Fitting a Minibinder to (S)-2-Haloacid Dehalogenase

A surface that mixes charged and nonpolar groups poses a problem of compensation. A binder that covers it displaces water, which is favorable over a ring or a hydrocarbon chain but costly over a charge, unless a suitable partner takes the water's place. The site considered here, on (S)-2-haloacid dehalogenase from Actinomycetes, offers aspartates and arginines alongside prolines, a tryptophan and a cysteine.

The target sequence is: MDIEVLVFDVLGTLVDEPAGIRAGIRKFAPSLAAAEVEELLSVWQKHVEQEQVRIVAGERPYVASDVIDREAAQAVADAAGTGDAAELALAARRLPPWPDTVDGLARLGERFPLAGLSNASRTVLLDLCANAGLRWHTVLSAEDARTYKPAPDVYRLAIDVAGRAPERLLMVAAHAWDLRGAREAGFRTAYVSRPVGDPPGPADRFDFHACGLADLADQLEHGRD

The starting design, an 80-residue minibinder, is: MKEEYIKELFEEAKKDLDEIKDIDDPKEFRKEFNKVAKKMYAIYEQETDEDILGGILGILGYMYPYASKRLREIRKRKAQ

All structures and effects on binding below come from computation, so they are plausible estimates and have not been measured. The binder meets the target mainly through its second and third helices and the loop between them. Each variant carries one substitution in the binder and is compared with the running best, which at first is the starting design.

We begin with R to H at position 75, in the third helix. This arginine lies against the target's C-terminal D225 and forms salt bridges with it and with D215. Given this substitution, the variant is expected to fall short of the running best in binding the target. Histidine keeps no steady contact, probably because it is too short and too seldom charged to pair with the aspartates.

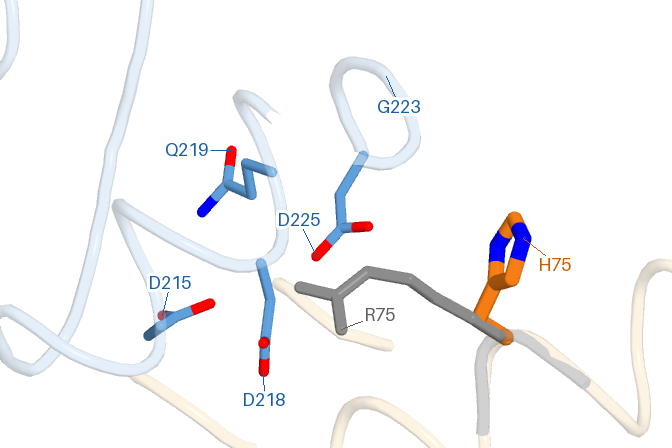
R to H at position 75 near the target's D215, D218 and D225, with the old side chain in gray, the new one in orange and target residues in blue. Here and below, any dashes link polar atoms that lie close in one sampled model; only those that persist from model to model count as bonds in the text.

The next substitution is P to A at position 26, where a proline in the second helix rests against the target's D225. The predicted effect on binding is essentially nil. Alanine touches D225 as well, which suggests that this contact does not need the proline ring. The running best keeps its proline.

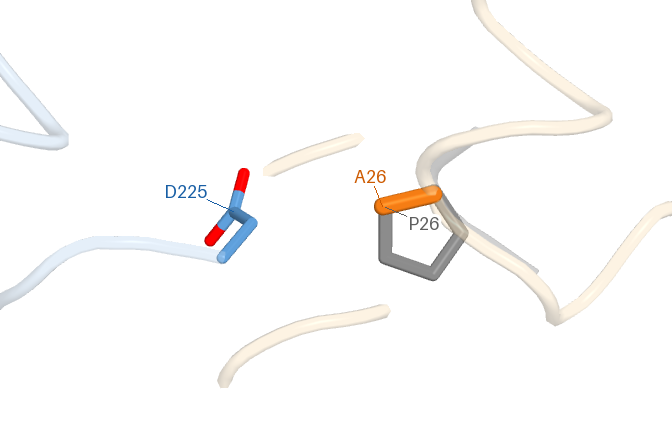
P to A at position 26, beside the target's D225.

Consider R to H at position 72, in the third helix. The arginine packs against the target's D218 and forms a salt bridge with it, but also lies near the like charge of the target's R107. The mutant is predicted to bind far less avidly than the running best. Histidine still touches D218, now through a hydrogen bond, and contacts shift elsewhere, with the binder's L71 leaving the target's D215 for C211. The ion pair is apparently worth more than any relief from repulsion.

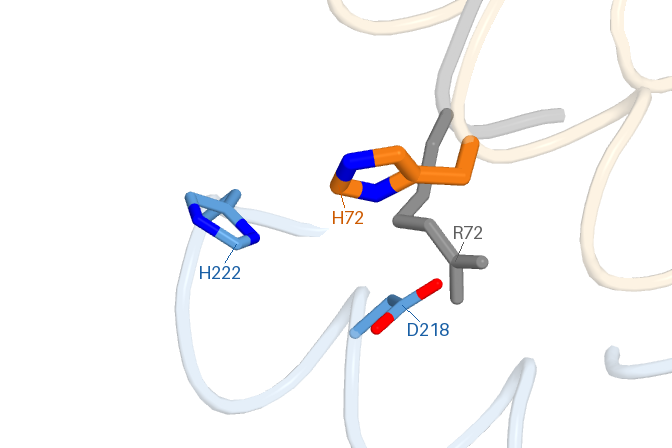
R to H at position 72, with the target's D218 and H222.

Another variant makes the substitution R to F at position 75, replacing the arginine that bridges the target's D215 and D225. Its computed affinity is much lower than that of the running best. No reliable binding arrangement emerges, so its contacts cannot be described. As with histidine, a likely cause is that the ring cannot supply the positive charge that these carboxylates favor.

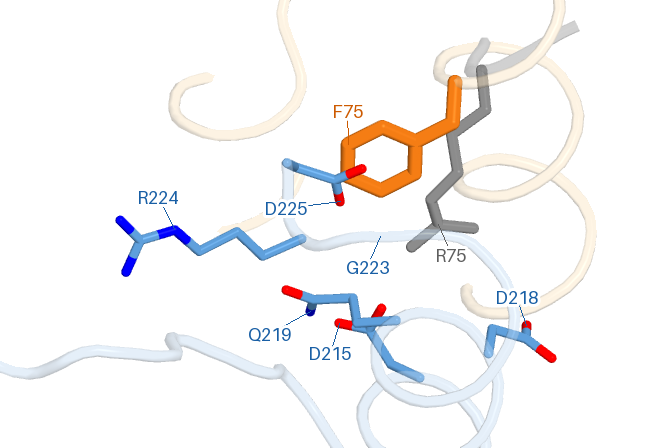
R to F at position 75, with the variant overlaid on the earlier design's pose near the target's D215, D218 and D225.

The substitution P to D at position 26 again replaces the proline lying against the target's D225. In this variant, predicted recognition of the target is far poorer. The new aspartate finds no lasting partner, and the binder's nearby R30 loses its salt bridge to D215, its hydrogen bond to the H209 backbone and its packing on C211. Repulsion from the target's D225 may unsettle this whole end of the interface.

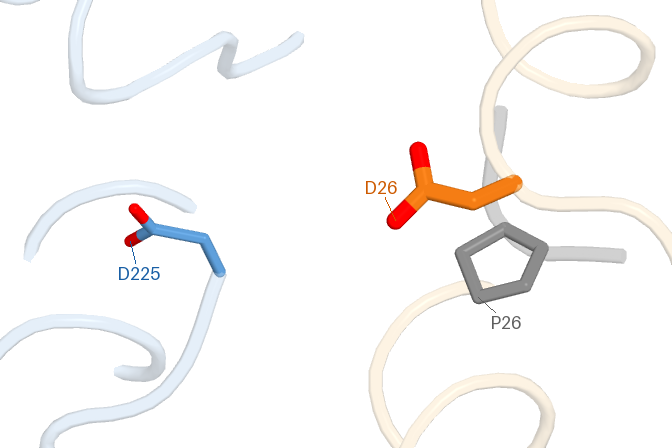
P to D at position 26, beside the target's D225.

Now take R to N at position 30, in the second helix. The arginine forms salt bridges with the target's D215 and D225, hydrogen bonds to the backbone of H209, and packs against A210, C211 and D225. The variant is expected to bind much less tightly than the running best. Asparagine stays against C211 and makes a hydrogen bond to the target's S193, but the salt bridges are gone. A short, neutral amide seems a poor replacement for a long cation here.

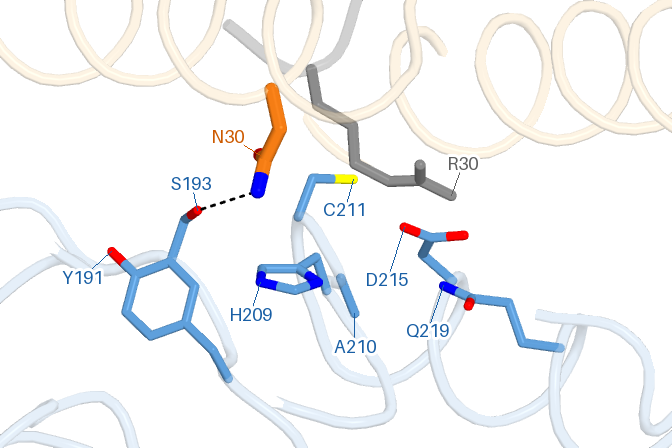
R to N at position 30, among the target's S193, H209, A210, C211 and D215.

In the third helix, A to L at position 67 enlarges a residue that only grazes the target's C211. With this substitution, the variant is expected to fall far short of the running best. It cannot be placed on the target with confidence. Crowding is a reasonable guess, since a light contact does not necessarily mean that there is room for a larger side chain.

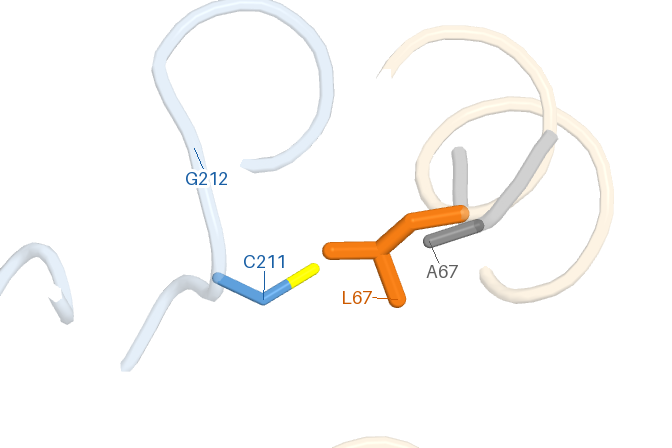
A to L at position 67, with the variant overlaid on the earlier design's pose next to the target's C211 and G212.

Next comes E to V at position 45, in the second helix. The glutamate packs against the target's R22 and forms a salt bridge with it, while its backbone hydrogen bonds to the target's R26. The prediction is stronger binding, and the variant becomes the running best. Valine keeps only the packing against R22. The contacts do not readily explain the gain, although an exposed salt bridge can be worth little, and the target's acidic E38 is close enough that removing a negative charge may help.

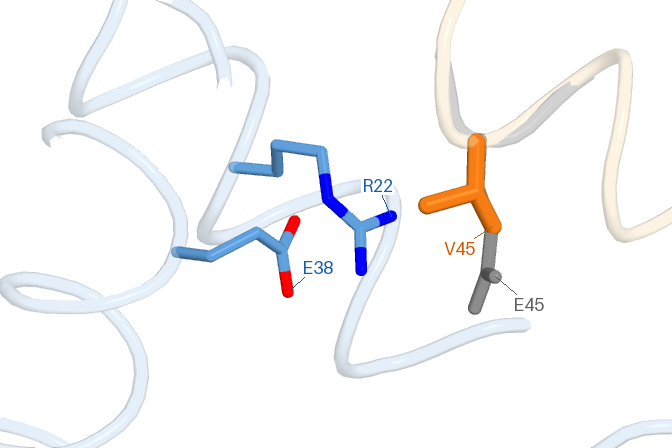
E to V at position 45, with the target's R22 and E38.

With V45 in place, the next variant is R to Y at position 30. The arginine still pairs with the target's D215 and D225 and packs against A210 and C211. This mutant is predicted to bind far less avidly than the running best. Tyrosine spreads over the target's Y191, S193, H209, A210 and C211 but makes no salt bridge, and the binder's P26 comes away from D225. Broad packing apparently cannot make up for the missing charge.

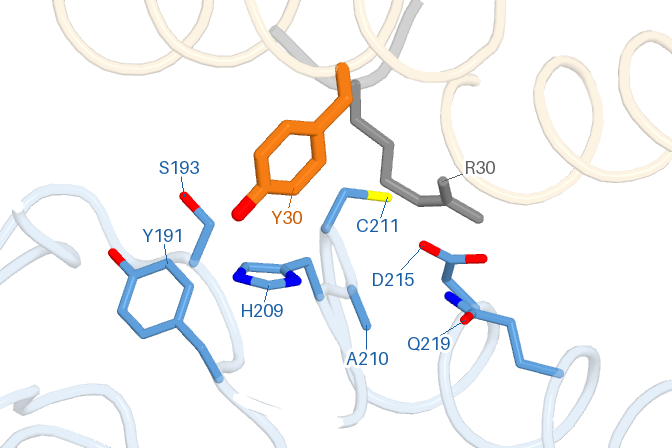
R to Y at position 30, with the target's Y191, S193, H209, A210, C211 and D215.

The substitution P to V at position 26 puts a branched side chain where proline touches the target's D225. The modelled affinity is lower than that of the running best. Valine makes no persistent contact, and the binder's R30 also stops packing against D225. Since alanine is tolerated, the cause may be valine's branching close to the backbone rather than the loss of proline.

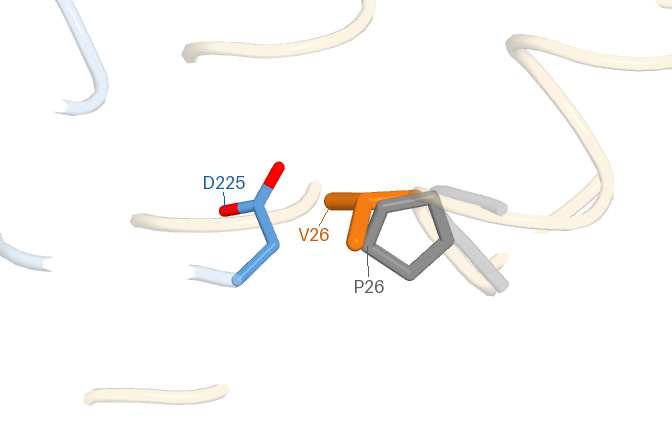
P to V at position 26, beside the target's D225.

In the third helix, L to Y at position 57 replaces a leucine that scarcely reaches the target's P99. Predicted recognition of the target improves, and this variant becomes the running best. Tyrosine packs against the target's W98 and P99 and hydrogen bonds to the backbone of P97. The likely advantage is that its ring suits the tryptophan and proline surfaces, while its hydroxyl can satisfy a polar group at their edge.

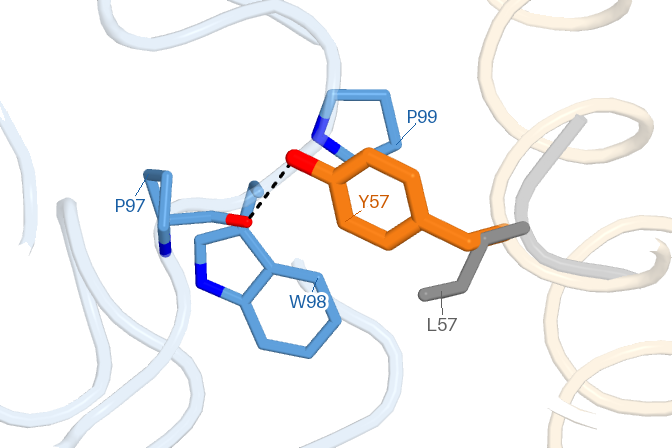
L to Y at position 57, against the target's P97, W98 and P99.

The design now carries V45 and Y57. The substitution Q to E at position 46 alters a residue of the second helix that only brushes the target's A34. The variant is expected to bind about as well as the running best. Glutamate makes the same marginal contact, so the added charge probably stays in water. It is not carried forward.

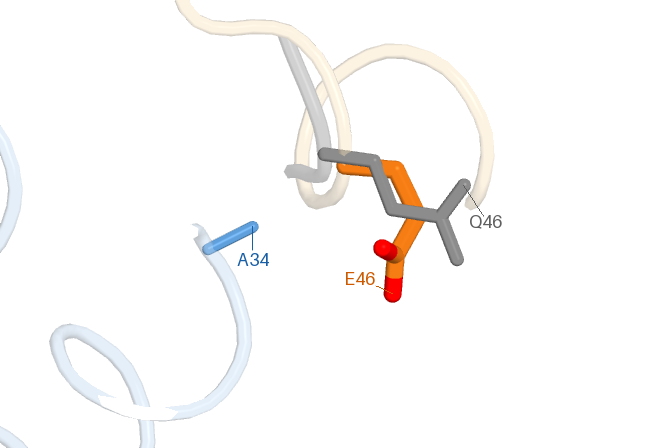
Q to E at position 46, near the target's A34.

In the connecting loop, T to Q at position 48 replaces a threonine lying against the target's R26. Given this substitution, the variant is expected to roughly equal the running best. Glutamine keeps the packing and adds hydrogen bonds to the target's R26 and the backbone of its L32. These may merely replace bonds to water, at the cost of fixing a flexible side chain. Threonine stays.

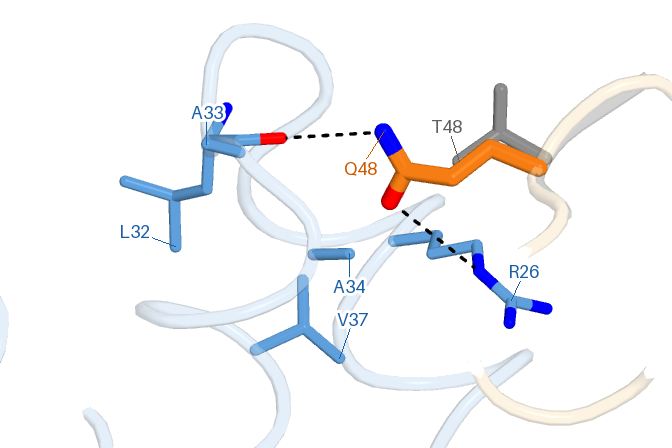
T to Q at position 48, with the target's R26, L32 and A34.

The substitution L to Y at position 60, in the third helix, replaces another leucine in faint contact with the target's P99. The computed verdict is no appreciable difference. Tyrosine packs against the target's P99 and P195, and further contacts appear elsewhere, including a hydrogen bond from the binder's Y41 to the target's R22. The contacts do not reveal why this brings no gain, and leucine is retained.

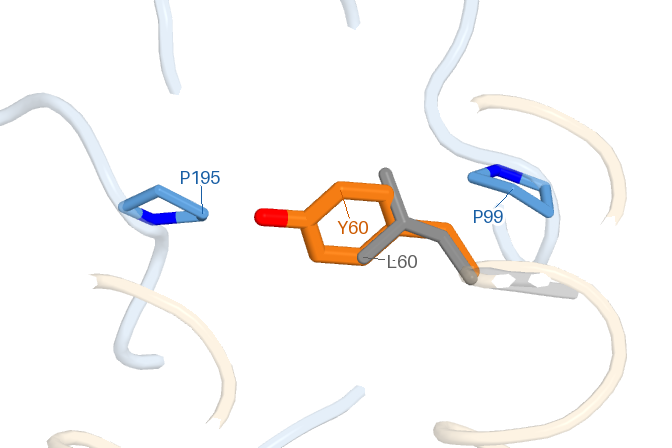
L to Y at position 60, with the target's P99 and P195.

With P to R at position 26, a cation replaces the proline next to the target's D225. The mutant is predicted to bind about as avidly as the running best. The new arginine packs against D225 and forms a salt bridge with it, but the binder's R75 loses its bridges to D215 and D218. The binder's Y57 also trades its hydrogen bond to the target's P97 for one to D16. Gains and losses may simply cancel, and proline remains.

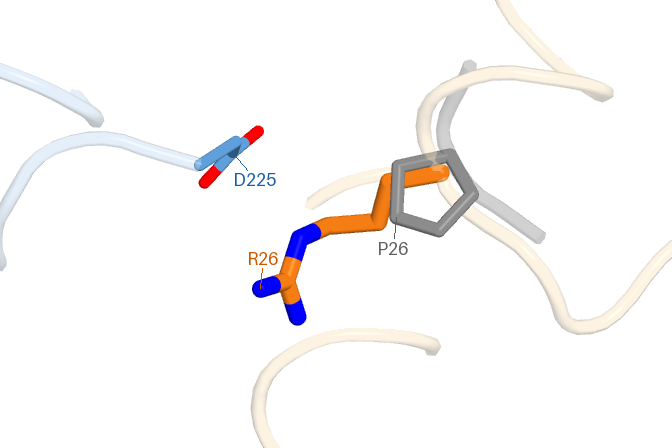
P to R at position 26, beside the target's D225.

The substitution R to E at position 30 reverses the charge of the arginine that pairs with the target's D215 and D225 and hydrogen bonds to the H209 backbone. The computed affinity is far below that of the running best. Glutamate only packs against H209, and the binder's R75 loses its salt bridges to D218 and D225. Like asparagine and tyrosine, glutamate lacks the positive charge that this position seems to need, and it probably adds repulsion.

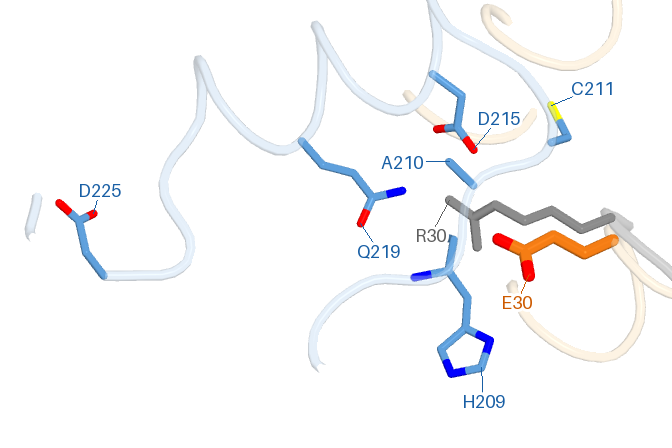
R to E at position 30, with the target's H209, C211, D215 and D225.

In the second helix, F to I at position 33 replaces a ring that rests on the target's C211. Recognition of the target is predicted to remain essentially intact. Isoleucine also packs against C211, while some contacts shift elsewhere, with the binder's Y57 again switching from the target's P97 to D16. Nonpolar bulk seems to be enough at position 33, whether aromatic or not. The running best keeps phenylalanine.

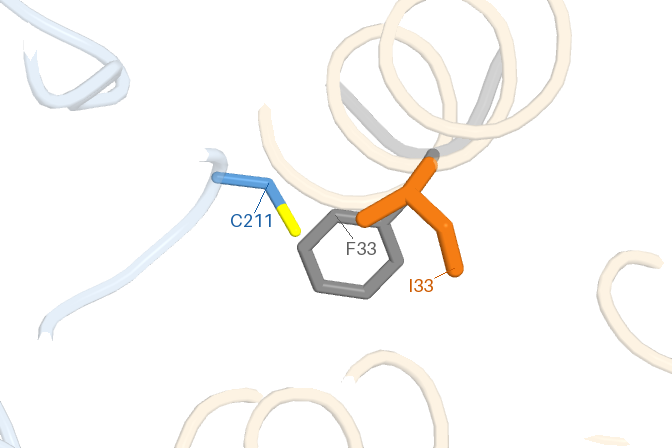
F to I at position 33, against the target's C211.

The best design overall therefore combines E to V at position 45 with L to Y at position 57. It is predicted to bind far better than the starting design, and its interface is modelled with confidence.

Its sequence is: MKEEYIKELFEEAKKDLDEIKDIDDPKEFRKEFNKVAKKMYAIYVQETDEDILGGIYGILGYMYPYASKRLREIRKRKAQ

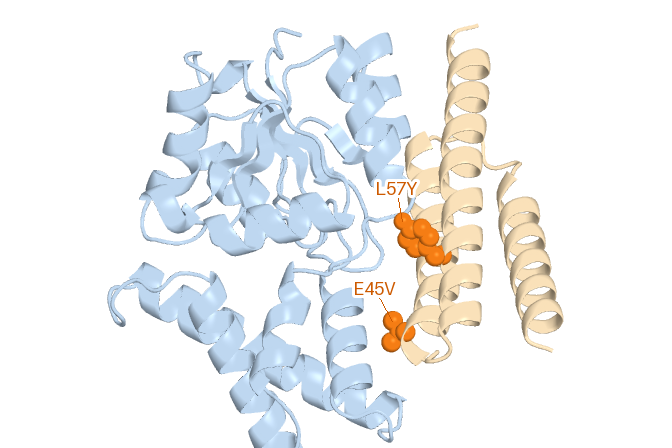
The final complex, with the target in pale blue, the binder in pale orange and the side chains that differ from the start as orange spheres.

The predictions favor, above all, a binder that answers the target's acidic C-terminal region with long, positively charged side chains. The binder's R30, R72 and R75 pair with the cluster of D215, D218 and D225, and every replacement tried for them weakens predicted binding. Around the target's C211, the favored arrangement is a nonpolar residue at binder position 33, either phenylalanine or isoleucine, and a small one at position 67.

Over the target's P97, W98 and P99, the predictions favor tyrosine at binder position 57, which offers both packing and a hydrogen bond. The binder's Y41 works similarly on the target's D16, W98, P195 and V196, although no substitution tests it. At binder position 45, valine is preferred to glutamate between the target's R22 and E38. Positions 46, 48 and 60 accept the substitutions tried without a predicted gain, and position 26 accepts proline, alanine or arginine.

The changes to avoid, by these predictions, are loss of any of the three arginines, an acidic residue at position 26 or 30, valine at position 26 and the bulk of leucine at position 67.